# Fitting a helical minibinder to a WXG100 protein

The site on this WXG100 family type VII secretion target, a protein from Mycobacteriales, posed a chemical problem: how to cover a long helical strip of leucine, valine, methionine and tryptophan while accommodating the polar side chains scattered along it. All structures and binding outcomes described here were predicted by computer, and none came from an experiment.

Target sequence: MDDSTLHVELAVVRDGAKALDDCSDQMTGVLHSVARLHDDLLGVWTGPAAKVSETMWSDTETVVREHIEQLSGLAQSLQSASDNFEKQDSGNGEESRNV

Starting binder: GKSISSLAKTQKRRHAKNIKKLDRAEDDAPEPLKKRVRKYKSYLIILMVLSLKALAKAERRERRRRR

Predicted starting complex, target first:
């Protein structure tokens, strides 16, 4: 693989990592907005339907927080992998660190 | 082990079930609260859509990394 092609592929990977971090941040912001609406609503809404809504919110919040962590983790993995390949390219053929 | 593709399929099914729960909760909510429940439902659906979209994006990035 020539040097120009490697740098283009590393830039694509880094752009992807940034996009995943941006998604994670966006989801965190929306999660906060929904949590506020949930708390305000359940402060005045009671009964069996409200209990169903509380259970569903708990499940949804858990799922979304897991997604946020997965996105941030993948973004970190992509950034680390990109950095390792760049070091190998710059290090005069030093052995690649595989994970 | 679970891949991002497997996680996305599982989460899509969970979101679909939760939307059905939201529809029932809205129908059963007291009339003065139905508008607020509807707004809450709309925001939750936005969050669910964003979550699935982000997983699809992450899946594309992971396939590229594994090649």
């Amino acid at each position: 693989m020539d040097d120009s092609t490697l740098h283009v592929e590393l830039a694509v990977v880094r752009d992807g990592a940034k996009a995943l971090d941006d998604c994670s941040d966006q989801m965190t912001g929306v999660l906060h907005s929904v949590a506020r609406l949930h708390d305000d609503l359940l402060g005045v809404w009671t009964g069996p339907a409200a209990k169903v809504s509380e259970t569903m919110w708990s499940d949804t919040e858990t799922v979304v927080r897991e997604h946020i962590e997965q996105l941030s983790g993948l973004a970190q993995s992509l950034q680390s992998a990109s950095d390792n390949f760049e070091k190998q390219d710059s290090g005069n053929g030093e052995e690649s660190r595989n994970v | 082990g679970k891949s991002i593709s497997s996680l996305a399929k599982t989460q899509k099914r969970r979101h679909a079930k939760n939307i059905k729960k939201l529809d029932r909760a809205e129908d059963d909510a007291p009339e003065p609260l139905k508008k607020r429940v509807r707004k809450y439902k709309s925001y939750l659906i936005i969050l669910m859509v964003l979550s699935l979209k982000a997983l699809a994006k992450a899946e594309r990035r992971e396939r590229r990394r594994r090649r």

The 67-residue binder met the site with two helices joined by a loop. Each variant was made from the best design so far, the incumbent, and its substitutions were carried forward only if it did better.

## D28Y and R64I

Binder D28, in helix 1, grazed target A49, and R64, in helix 2, grazed target V12. In this binder, D28Y and R64I did not appreciably alter predicted binding. The tyrosine remained marginal and the isoleucine found no steady partner, suggesting that both positions were peripheral.

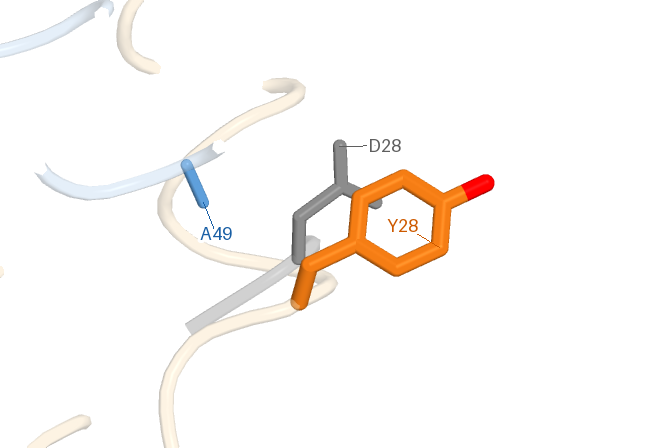
D28Y beside target A49, with the old side chain gray, the new one orange and target residues blue. In every panel, a dashed line is a polar contact in that particular model; the description keeps to bonds found in a majority of the models.

## A58M and R61E

In helix 2, A58 scarcely reached target L20, L71 and L74, while R61 lay against target G16, L20 and L78. Owing to A58M and R61E, the modelled complex strengthened greatly, and this variant became the incumbent. M58 settled against target Q70, L71 and L74, and E61 retained target L20 and L78. Methionine plausibly filled hydrophobic space that alanine left empty, though neither substitution was tested alone.

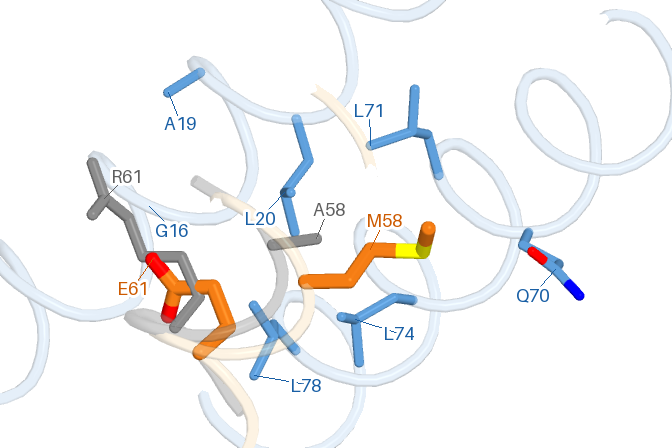
A58M and R61E among target G16, L20, Q70, L71, L74 and L78.

## L55S

L55, in helix 2, rested on target H67. With L55S in place, the binder was predicted to underperform the incumbent. Serine hardly reached the histidine, and new contacts elsewhere apparently could not replace leucine's cover of the ring.

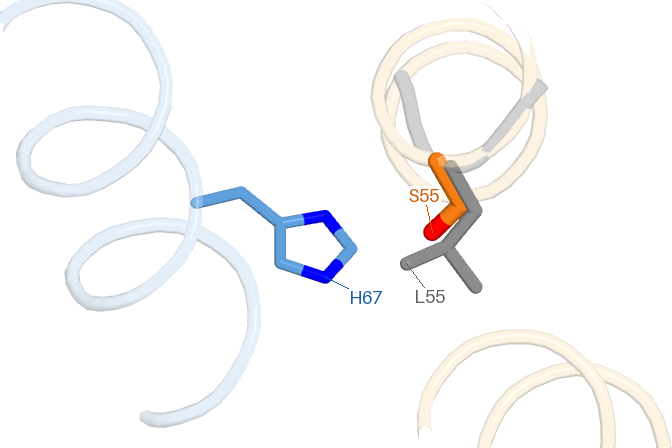
L55S beside target H67.

## L50T and M58F

Along helix 2, L50 touched target Q26, M27 and V30, and M58 touched target Q70, L71 and L74. Versus the incumbent, this variant was predicted to bind worse. Threonine lost target V30, whereas phenylalanine kept methionine's partners. Reduced hydrophobic coverage or an awkwardly rigid ring could have been responsible.

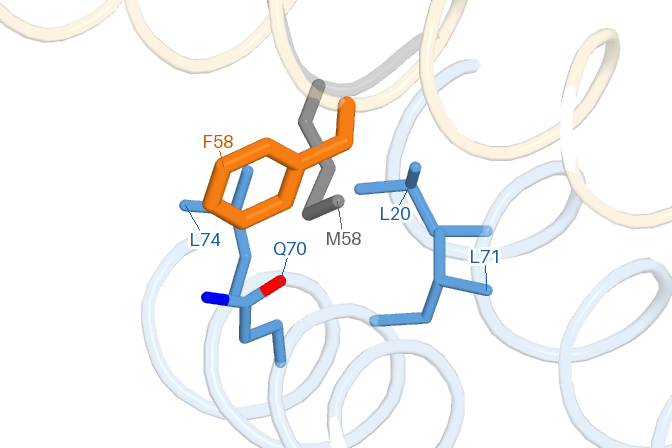
M58F among target L20, Q70, L71 and L74.

## K57R

K57, in helix 2, leaned on target C23. In this binder, K57R left predicted binding about the same. Arginine touched target L20 instead, apparently an even trade between long, positively charged side chains.

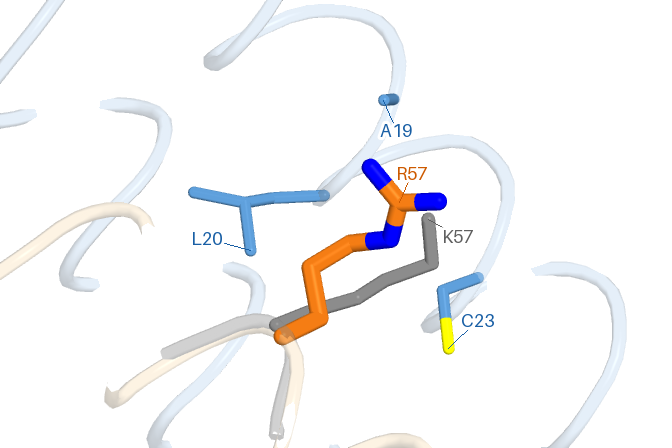
K57R near target A19, L20 and C23.

## Q11N

Q11, in helix 1, contacted target V63. After Q11N, the modelled complex stayed about as strong as before. The shorter amide kept that contact and hydrogen-bonded to target H67. Such a bond may only repay the cost of stripping water from its partners.

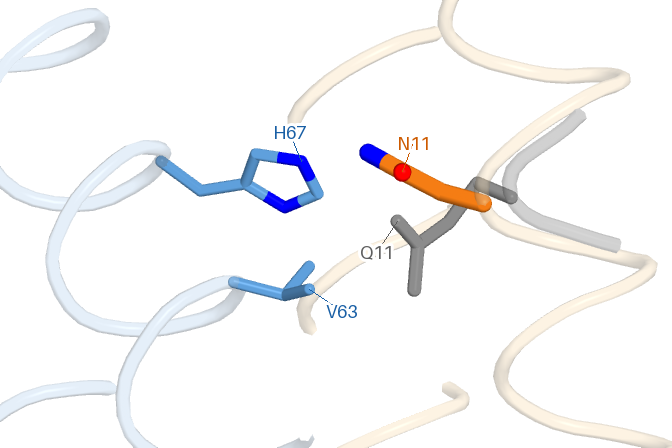
Q11N beside target V63 and H67.

## A29S and K39Y

The binder's loop residue A29 sat against target W45, and K39, in helix 2, against target L37. With A29S and K39Y in place, the binder fell far short of the incumbent in predicted binding. Both residues kept their partners, so the contacts did not explain the loss.

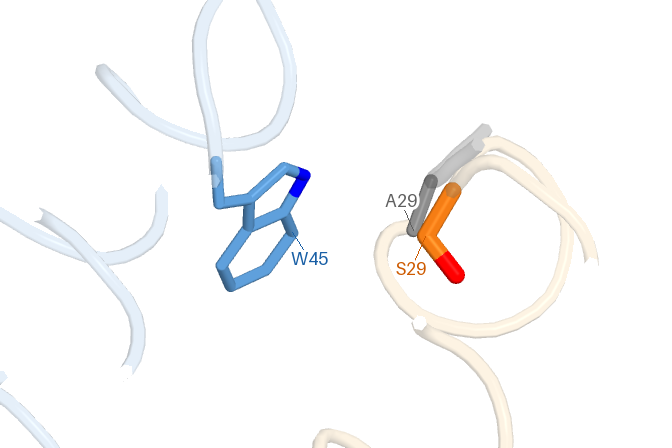
A29S beside target W45.

## S51N

S51, in helix 2, hydrogen-bonded to target H67. Versus the incumbent, S51N was predicted to bind better, and it was carried forward. Asparagine preserved the bond while reaching target M27 and V64, so its extra size probably improved packing without sacrificing the polar interaction.

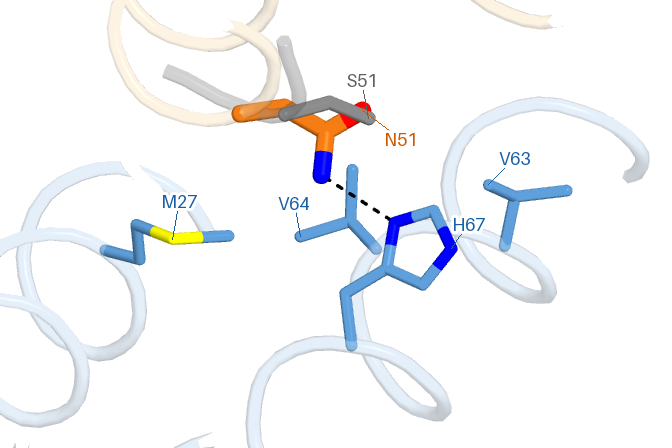
S51N among target M27, V63, V64 and H67.

## D28E and E61D

Binder D28 skimmed target A49, while E61 lay against target G16, L20 and L78. In this binder, D28E and E61D sharply reduced predicted binding. E28 stayed peripheral, but D61 lost target L20 and only brushed the other two. With charges unchanged, shorter reach at position 61 was the likeliest cause, although it was not isolated.

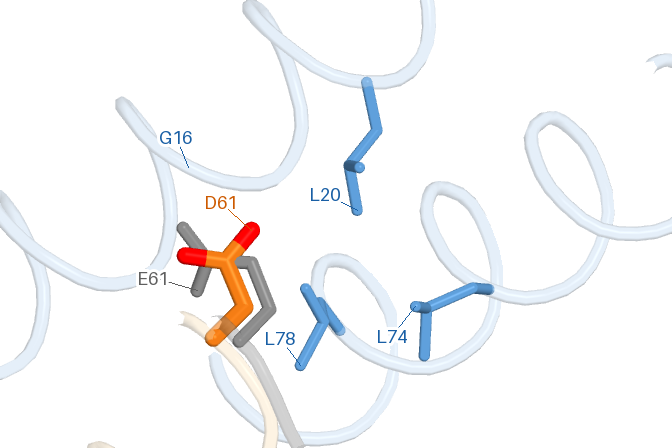
E61D near target G16, L20, L74 and L78.

## L44F

L44, in helix 2, nestled among target V34, M56 and W57. Owing to L44F, the modelled complex weakened. Phenylalanine exchanged target V34 for T60, and binder Y40 lost target M56. The ring may have been too bulky to preserve the surrounding fit.

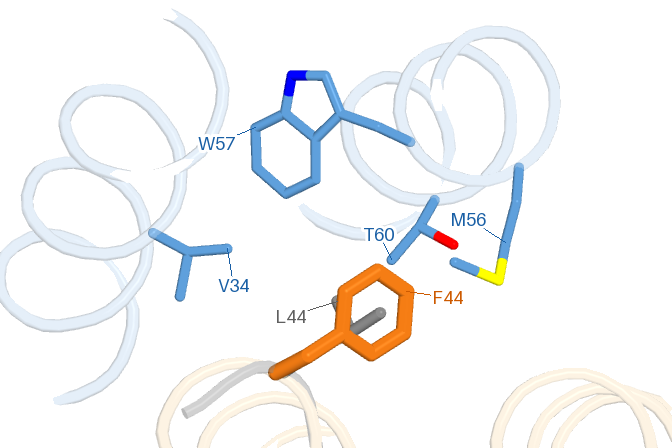
L44F among target V34, M56, W57 and T60.

## N18D

N18, in helix 1, touched target M56 and hydrogen-bonded to target D59. With N18D in place, the binder roughly matched the incumbent in predicted binding. Aspartate kept the methionine contact but lost the bond, a loss perhaps offset by binder K21 meeting target V52 and M56.

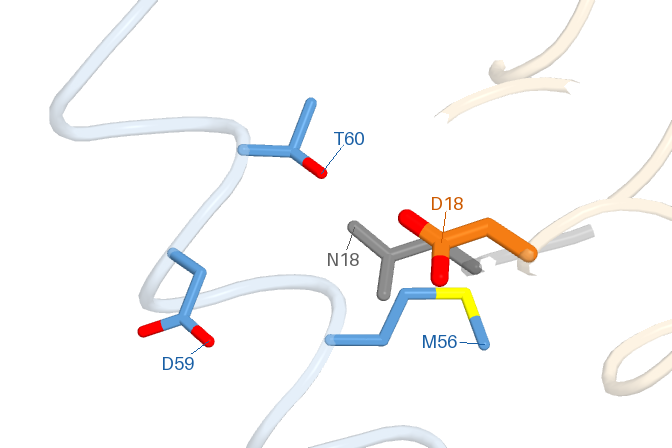
N18D near target M56, D59 and T60.

## P30N

P30, in the binder's loop, made only glancing contact with target W45. Versus the incumbent, P30N was predicted to bind far worse. The asparagine could not be placed reliably, leaving its contacts unknown. Proline restricts the backbone and may have held the turn between the helices in shape.

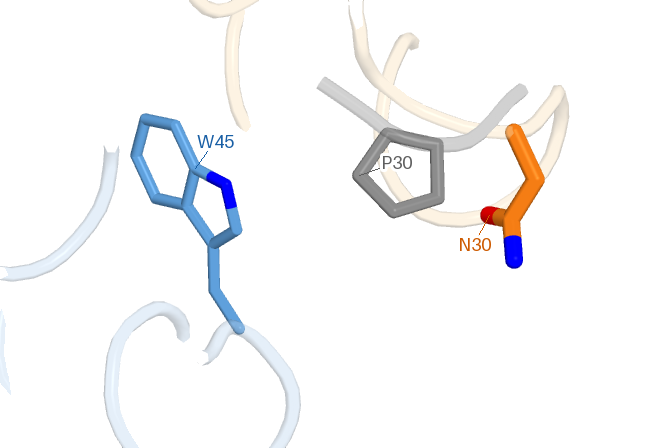
P30N with target W45.

## L50F and K57V

Binder L50 spanned target Q26, M27 and V30, and K57 touched target C23. In this binder, L50F and K57V reduced predicted binding. Phenylalanine lost target M27, while valine contacted target L20 and C23. Both replacements tried for L50 had shed a contact, hinting that leucine fitted best, but neither came alone.

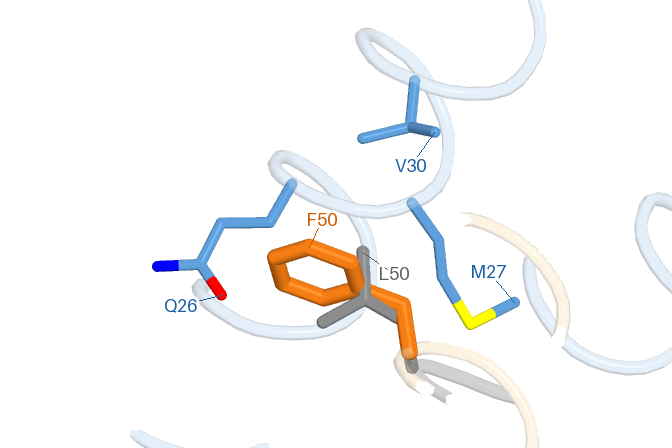
L50F beside target Q26, M27 and V30.

## L7E and I46K

L7, in helix 1, only brushed target H67, as I46, in helix 2, did target V30. Owing to L7E and I46K, the modelled complex strengthened, and both joined the incumbent. Glutamate lay against the histidine and hydrogen-bonded to it, while lysine rested on the valine, presumably through its hydrocarbon stem. Either could have supplied the gain.

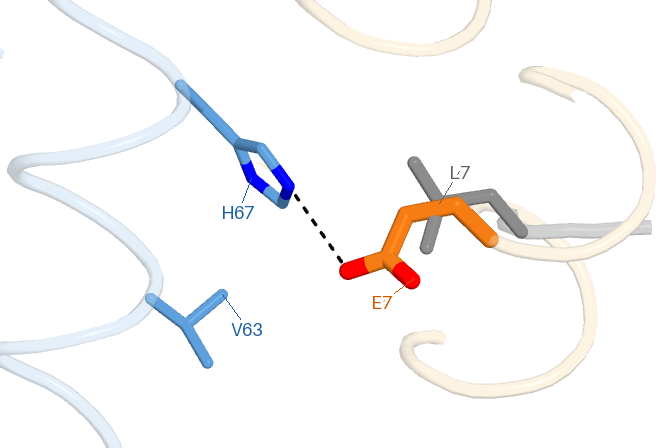
L7E near target V63 and H67.

## L44I

Binder L44 now contacted target V34 and W57. With L44I in place, the binder was predicted to be about level with the incumbent. Isoleucine kept both partners, suggesting that this position tolerated altered branching more readily than aromatic bulk.

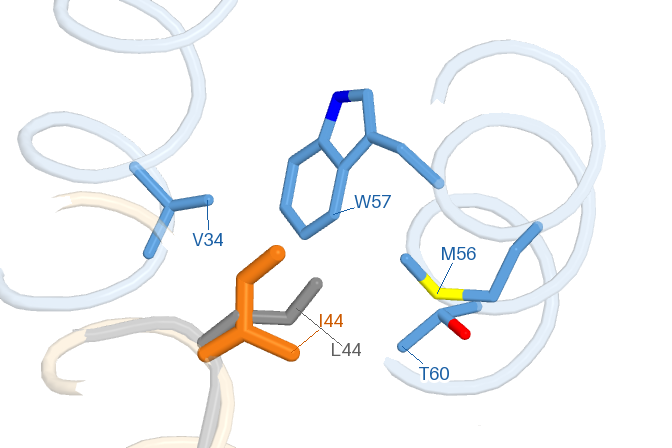
L44I among target V34, M56, W57 and T60.

## L33M and L55E

In helix 2, L33 covered target V44 and W45, and L55 covered target H67. Versus the incumbent, this variant was predicted to bind far worse. Methionine added target L41, and E55 hydrogen-bonded to target H67, but binder E7 lost its hold on that histidine. The glutamates may have competed for one partner, though a cost from methionine could not be excluded.

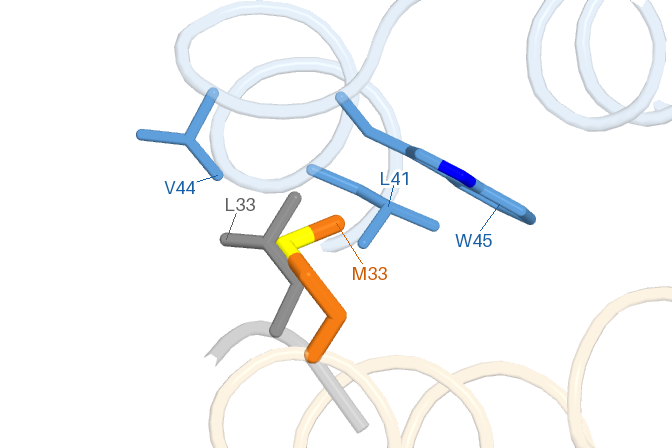
L33M beside target L41, V44 and W45.

## Y43E and A54G

In helix 2, Y43 met target S33 and L37, and A54 met target M27 and L71. In this binder, Y43E and A54G made little difference to predicted binding. Glutamate kept target L37 and hydrogen-bonded to target S33, while glycine merely skimmed target C23 and L71. A polar gain may have balanced a packing loss.

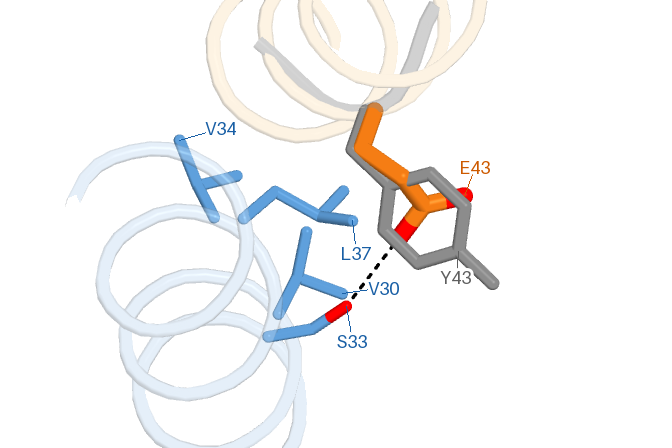
Y43E near target V30, S33, V34 and L37.

## What the predictions favored

The best design carried L7E, I46K, S51N, A58M and R61E. It had a confidently modelled interface and was predicted to bind far better than the starting binder.

Final binder: GKSISSEAKTQKRRHAKNIKKLDRAEDDAPEPLKKRVRKYKSYLIKLMVLNLKALAKMEREERRRRR

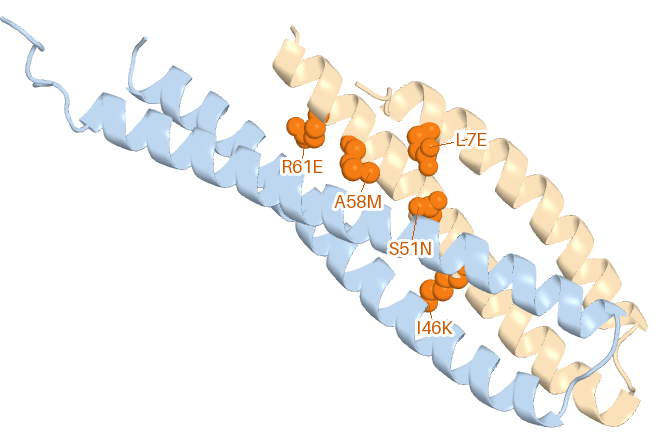
The final complex, with the target pale blue, the binder pale orange and the substituted side chains as orange spheres.

The predictions favored a long, mostly hydrophobic face on binder helix 2, running from L33, V37 and Y40 through L44, L47 and L50 to M58. Leucine or isoleucine suited position 44. Paired substitutions pointed, less firmly, to leucine at 50, flexible methionine at 58 and a side chain at 61 long enough to reach target L20 and L78.

Around target H67, they favored hydrogen bonds from binder E7 and N51 alongside nonpolar cover from L55. Near target W45, they favored keeping the binder's P30 and, less certainly, A29.

The changes to avoid were phenylalanine at 44, serine at 55 and asparagine in place of the loop proline. Phenylalanine at 50 or 58, glutamate at 55 and aspartate at 61 were also suspect, having appeared only in losing pairs. An added hydrogen bond did not guarantee better predicted binding, whereas every improvement brought side chains into closer packing with the target.